# Fitting a nanobody to an antibiotic biosynthesis monooxygenase

How can a nanobody grip a surface that mixes exposed strand backbone, nonpolar side chains and charged helix residues? Such a site, on an antibiotic biosynthesis monooxygenase from Pseudomonadota, calls for hydrogen bonding, close packing and charge matching at once. The structures and outcomes here are computed predictions, plausible but untested by experiment.

Target sequence: MTIGVVAKLKIKAGHEKEFETVFGELQAAVRANEPGTKQYDLFRSKTDPQTYVVMEQYADAAALDAHRKMPHMAATGPKLMPLLDGAPVIEASDKIS

Starting nanobody: EVQLVESGGGTVQPGGSLRLSCEVSGTGFTPYYMGWDRQAPGKQRELVATILDNGDIIYADSVKGRFAISRDKDKNTVYLEMNNLKPEDTAVYYCDVFAVNLARGYEGFSWGQGTQVTVSS

The two are predicted to dock like this:
């Protein structure tokens, strides 16, 4: 069962470009190394330029688990965490169609 | 620093039930995922179940309908109710937390020491 994940992130004012650069590096690593990750895309809110949404799809629960445990996830955390204005909000869904 | 202590493991016959508990302690962390992995002899560690901060739950396909994860936020405790246990469920079960500490600028997994579950005829 494909699993969808939506992560909403608030970025500190003035750090948006840096965040996009760091995320782009992570996204490239995900796409190169995670065959079970079917979507890993960054969107920016149309109404709040400090708010971003990551839209993710995983082939199954095992693929999501593998993503969470990848070395590039651990390596990126120290680069991203200082840029966040608060903790991300994460939601998960089953793909129905 | 996050500390996790599992309990509730043991030996049961096929068809039996067990309830695992994991008490999570520490300061300054925000959990995104709390859950259970397992590792059977000669196999890779695998996800069993995880619960997100908003209450969304993800199960491995092999345990859906038999296992139930739940959480008591006031006690920082996560539970795994395991029903209709099969020999294939024999493994060391590890409690885990994926969390962030914004004040210290890190995120990652923390795992407990594990509790043995044995299902034998």
């Amino acid at each position: 069962m494909t699993i969808g994940v939506v992560a909403k992130l608030k970025i500190k004012a003035g750090h948006e470009k840096e965040f996009e650069t760091v995320f782009g590096e992570l996204q490239a690593a995900v796409r190169a190394n995670e065959p079970g990750t079917k979507q890993y895309d960054l969107f920016r809110s149309k109404t709040d330029p400090q708010t971003y949404v990551v839209m993710e799809q995983y082939a199954d629960a095992a693929a999501l688990d593998a993503h969470r445990k990848m070395p590039h996830m651990a390596a990126t955390g120290p680069k991203l965490m200082p840029l966040l204005d608060g903790a991300p909000v994460i939601e998960a869904s089953d793909k129905i169609s | 620093e996050v500390q996790l202590v599992e309990s509730g493991g043991g030996t049961v016959q096929p068809g039996g039930s067990l309830r695992l508990s994991c008490e999570v302690s520490g300061t300054g962390f925000t959990p995104y995922y709390m859950g259970w992995d397992r590792q059977a002899p000669g196999k890779q560690r695998e996800l069993v179940a995880t619960i997100l901060d908003n209450g969304d739950i993800i199960y491995a396909d092999s345990v859906k309908g038999r296992f139930a994860i739940s959480r008591d936020k006031d006690k920082n405790t996560v539970y795994l109710e395991m029903n209709n246990l099969k020999p294939e469920d024999t493994a060391v079960y590890y409690c885990d937390v994926f969390a962030v500490n914004l004040a210290r600028g890190y995120e990652g997994f923390s795992w407990g020491q594990g509790t043995q579950v044995t299902v034998s005829s």

Numbering is sequential, with no antibody scheme. Each round alters the template, the best nanobody so far.

## Round 1: Thr30Tyr, Tyr32Arg and Tyr106Leu

In CDR1, Thr30 grazes target Ala87, and Tyr32 rests on target Pro88 and Ile90. In CDR3, Tyr106 brushes target Met81. How does the variant fare against the template?

It is predicted to fare far worse, with no reliable pose. Arginine may suit that nonpolar patch poorly, but no substitution is isolated.

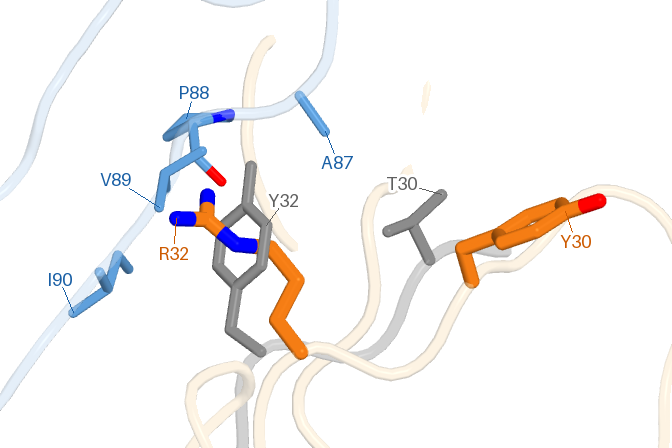
Tyr32Arg and Thr30Tyr, overlaid on the earlier pose near target Ala87 to Ile90, with old side chains gray, new ones orange and target residues blue. Dashes in these pictures mark polar contacts in a single prediction; some don't hold up in repeat predictions, and the text doesn't count them.

## Round 2: Gly105Lys

Gly105 in CDR3 lightly touches target Pro78 and Met81. True or false: the lysine variant is predicted to bind less tightly than the template.

True, by a wide margin, and its placement becomes uncertain. The loop may need glycine's flexibility or small size.

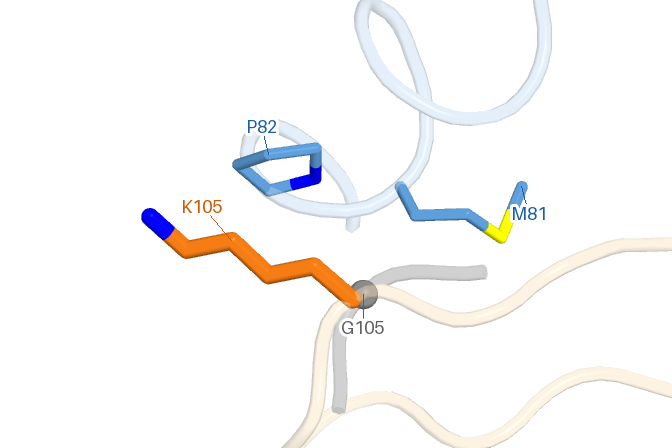
Gly105Lys beside target Met81 and Pro82.

## Round 3: Asp56Trp

Asp56 in CDR2 lies against target Ala92 and hydrogen-bonds to its backbone. Briefly, what does tryptophan do to predicted binding?

It impairs it severely, leaving no dependable pose. The large ring probably cannot reproduce aspartate's short polar contact.

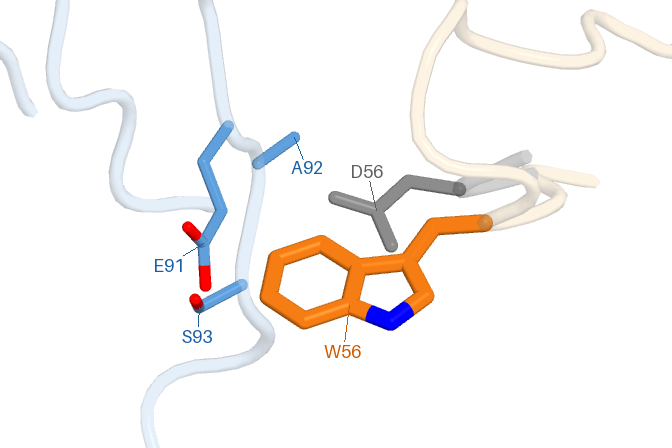
Asp56Trp with target Glu91, Ala92 and Ser93.

## Round 4: Leu52Thr

Leu52 in CDR2 packs against target Ile90 and Glu91. Is threonine's computed effect on affinity positive, negative or null?

Positive. Thr52 keeps the Ile90 contact but leaves Glu91, and the nanobody's Tyr33 now reaches Ile90 too. A shorter side chain may let the loops settle closer. Thr52 joins the template.

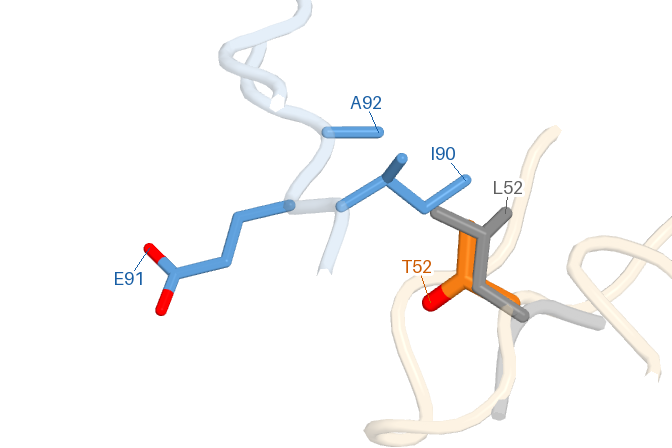
Leu52Thr with target Ile90, Glu91 and Ala92.

## Round 5: Asp56Lys, Phe98His and Leu102Phe

Asp56 bonds to target Ala92. In CDR3, Phe98 skims target Arg68, while Leu102 sits against target Met81, Leu84 and Gly86. How does this combination compare with the template?

It fares much worse in the model, which cannot place it confidently. Losing aspartate is a plausible cause, given round 3, though the other substitutions may contribute.

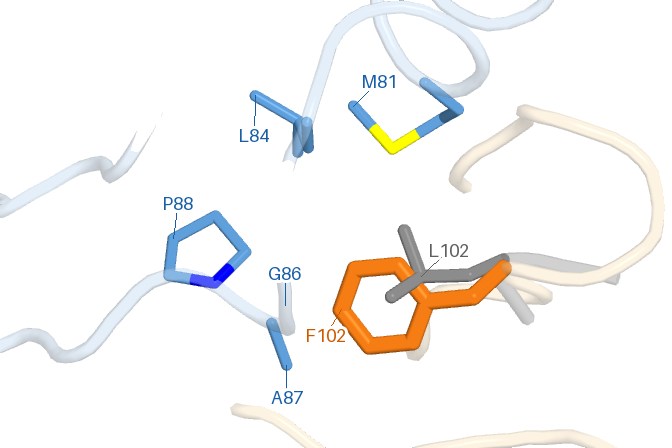
Leu102Phe, overlaid on the earlier pose near target Met81, Leu84 and Gly86 to Pro88.

## Round 6: Tyr33Gln, Tyr106Phe and Phe109Asp

Tyr33 in CDR1 contacts target Arg68 and Ile90, Tyr106 grazes target Met81, and Phe109 in CDR3 lies along target Arg68 and Lys69. True or false: predicted binding weakens.

True, greatly, and no convincing pose emerges. Aromatic rings pack well along arginine and lysine chains, so removing those at 33 and 109 may cost more than a complementary charge returns.

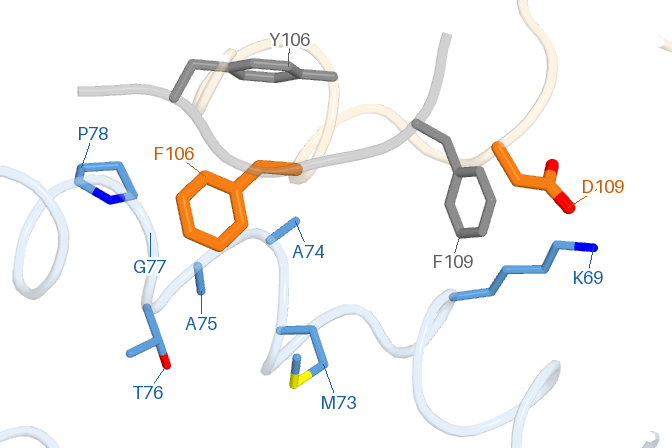
Tyr106Phe and Phe109Asp, overlaid on the earlier pose near target Lys69 and Met73 to Pro78.

## Round 7: Asn54Lys

Asn54 in CDR2 only just meets target Ile90 and Glu91. What happens to modelled binding with lysine here?

It suffers badly, and the pose becomes unreliable. Despite the nearby glutamate, a long, charged side chain may fit poorly against the strand.

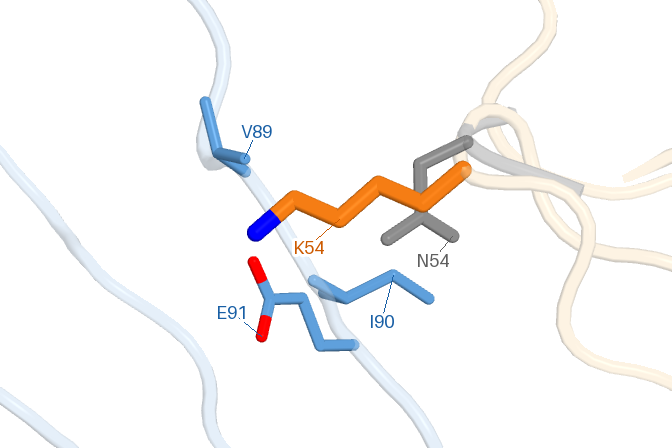
Asn54Lys, overlaid on the earlier pose beside target Val89, Ile90 and Glu91.

## Round 8: Tyr106Arg

Tyr106 makes only glancing contact with target Met81. Does arginine raise predicted affinity, lower it or leave it alone?

The effect is roughly null. Arg106 brushes Met81 just as lightly, suggesting a peripheral position. The template keeps tyrosine.

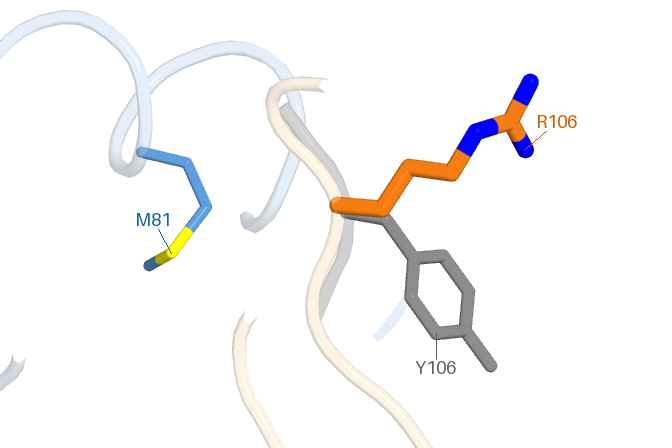
Tyr106Arg beside target Met81.

## Round 9: Thr30Ser, Thr50Ser and Tyr59Phe

Thr30 now rests on target Ala87. In CDR2, Thr50 grazes target Arg68, and Tyr59 grazes target Ala61. How does this variant measure up to the template?

It is predicted to fare far worse, without a settled pose. Each substitution removes just a methyl or hydroxyl group, and the contacts do not explain so large a loss.

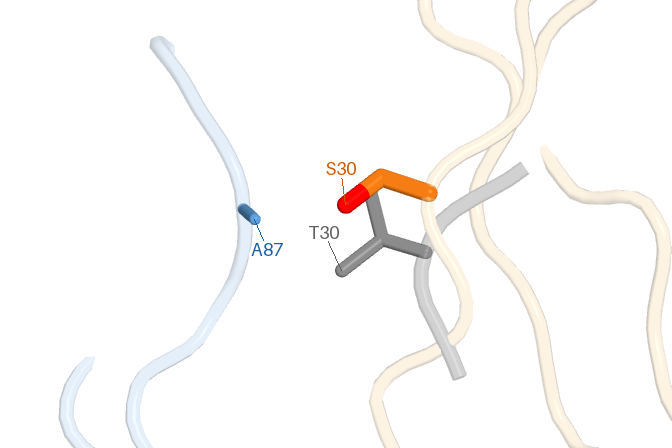
Thr30Ser beside target Ala87.

## Round 10: Asp53Ser, Asn54Ser and Tyr106Arg

Asp53 in CDR2 has no steady target partner, Asn54 skims target Ile90 and Glu91, and Tyr106 brushes target Met81. True or false: the variant is expected to bind less tightly.

False; predicted binding is tighter. Ser53 hydrogen-bonds to the backbone of target Pro88 and Ile90. Ser54 bonds to Ile90's backbone, including through its own backbone, and packs against Glu91. The nanobody's Thr52 also bonds to Ile90, and its framework Leu47 gains a backbone hydrogen bond with target Asp65, although Leu102 leaves target Gly86.

Arg106 still only brushes Met81 and was neutral alone, so the serines probably supply the gain, their small hydroxyl side chains suiting exposed backbone. Their separate shares are unknown. All three substitutions enter the template.

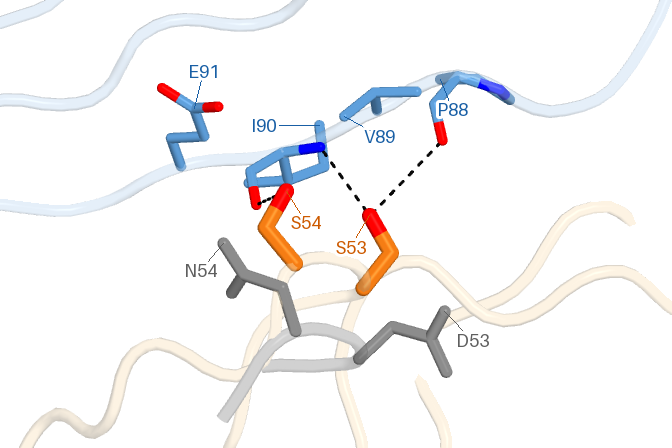
Asn54Ser and Asp53Ser along target Pro88 to Glu91.

## Round 11: Asp56Tyr

Asp56 now touches target Glu91 as well as Ala92, keeping its hydrogen bond. In brief, how does tyrosine affect computed binding?

It impairs it sharply, and no trustworthy pose remains. As with tryptophan, a bulky ring seems a poor stand-in for a compact hydrogen-bond acceptor.

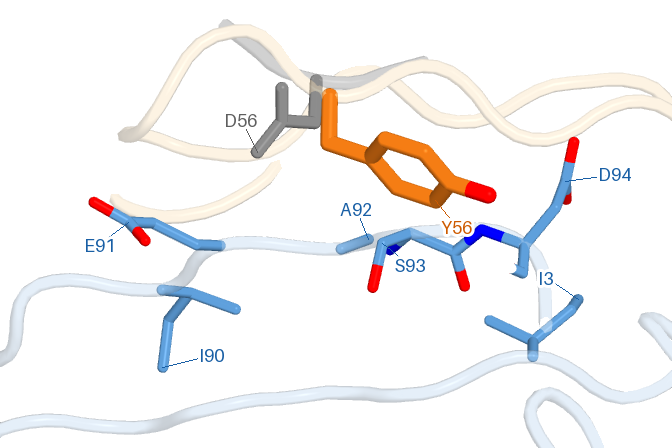
Asp56Tyr, overlaid on the earlier pose near target Ile3 and Ile90 to Asp94.

## Round 12: Thr52Leu, Tyr59Trp and Leu102Tyr

Thr52 packs against and bonds to target Ile90. Tyr59 lightly touches target Ala61, as Leu102 does target Met81. Is the predicted effect on affinity positive, negative or null?

Strongly negative, with the binding position unresolved. Leucine reverses round 4 and lacks threonine's hydroxyl, but the larger residues at 59 and 102 could also be responsible.

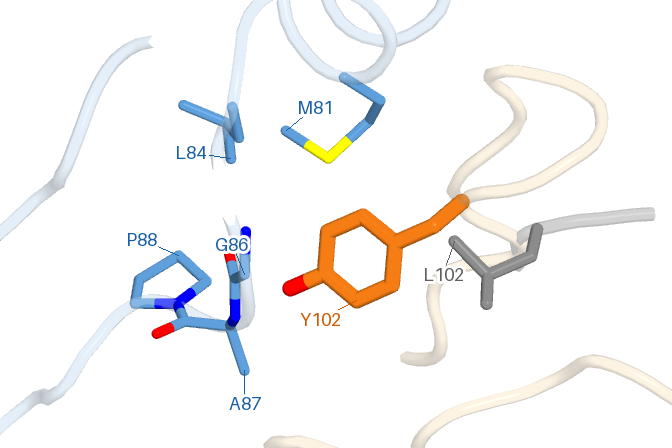
Leu102Tyr near target Met81, Leu84 and Gly86 to Pro88.

## Round 13: Phe98Tyr

Phe98 now lies against target Arg68. How does the tyrosine variant fare beside the template?

About equally, in the model. Tyr98 keeps that contact, so the added hydroxyl apparently contributes little. Phenylalanine stays.

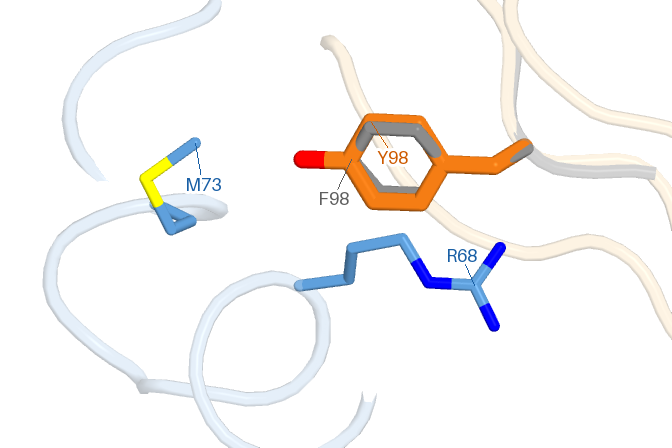
Phe98Tyr with target Arg68 and Met73.

## Round 14: Tyr32Leu

Tyr32 covers target Pro88 and Ile90. True or false: leucine here loosens predicted binding.

False; modelled binding tightens. Leu32 retains both contacts. The nanobody's Val100 gains target Ala87 and Pro88, and its Leu102 gains target Leu84, while its Ile58 loses target Leu64. A smaller nonpolar residue may give CDR3 room to approach. Leu32 passes into the template.

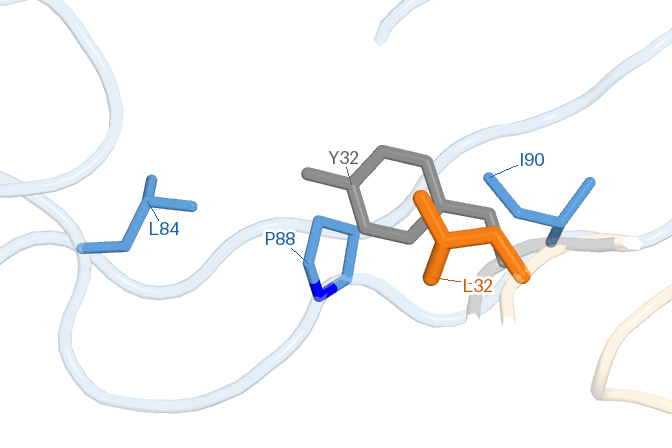
Tyr32Leu with target Leu84, Pro88 and Ile90.

## Round 15: Ser53Glu

Ser53 hydrogen-bonds to the backbone of target Ile90. What does glutamate mean for predicted binding?

Little change. Glu53 finds no steady partner, the nanobody's Thr52 and Ser54 lose hydrogen bonding to Ile90, and its Tyr33 leaves target Leu64. Asp56 gains contact with target Glu91, but the contacts do not readily explain the tie. Serine stays.

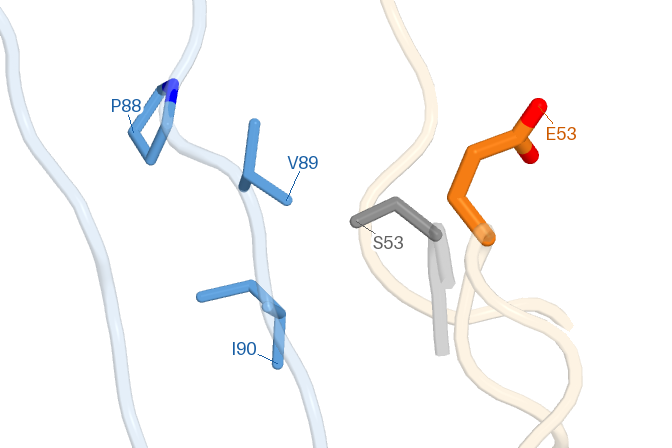
Ser53Glu near target Pro88, Val89 and Ile90.

## Round 16: Ser54Trp

Ser54 bonds to the backbone of target Ile90 and touches target Glu91. Is tryptophan's expected effect on affinity positive, negative or null?

Negative. Trp54 packs against target Val89 and Glu91 and preserves the backbone-to-backbone bond, but loses the bond attributable to serine's hydroxyl. The extra packing apparently does not compensate, and serine remains.

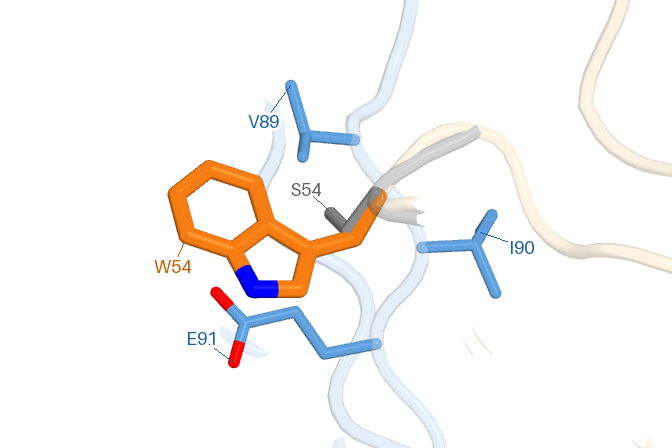
Ser54Trp with target Val89, Ile90 and Glu91.

## The resulting nanobody

The best design carries Tyr32Leu, Leu52Thr, Asp53Ser, Asn54Ser and Tyr106Arg. It is predicted to bind far better than the starting nanobody, with a confidently modelled interface.

Final sequence: EVQLVESGGGTVQPGGSLRLSCEVSGTGFTPLYMGWDRQAPGKQRELVATITSSGDIIYADSVKGRFAISRDKDKNTVYLEMNNLKPEDTAVYYCDVFAVNLARGREGFSWGQGTQVTVSS

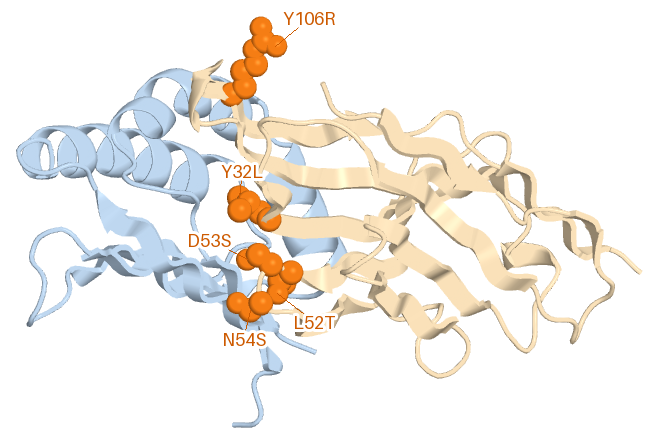
The final complex, with the target pale blue, the nanobody pale orange and side chains that differ from the start as orange spheres.

## What this target wants from a binder

Along the target strand from Ile90 to Ala92, the predictions favor compact hydrogen-bonding residues in CDR2: Thr52, Ser54 and Asp56. Ser53 joins them, although that position tolerates glutamate.

Over target Pro88 and Ile90, they favor leucine over tyrosine at nanobody position 32, with Val100 and Leu102 covering the adjoining patch around target Met81 and Leu84. The nanobody's aromatic Tyr33 and Phe109 lie against target Arg68, its Ile58 meets target Ile3, Ala61 and Ala92, and its framework Asp37 forms a salt bridge with target Lys69, despite nearby target Asp65. Of these positions, only 32 is tested alone.

Nanobody position 98 accepts phenylalanine or tyrosine, and 106 accepts tyrosine or arginine. The predictions argue against large rings at 54 and 56, and against lysine at 54 or 105.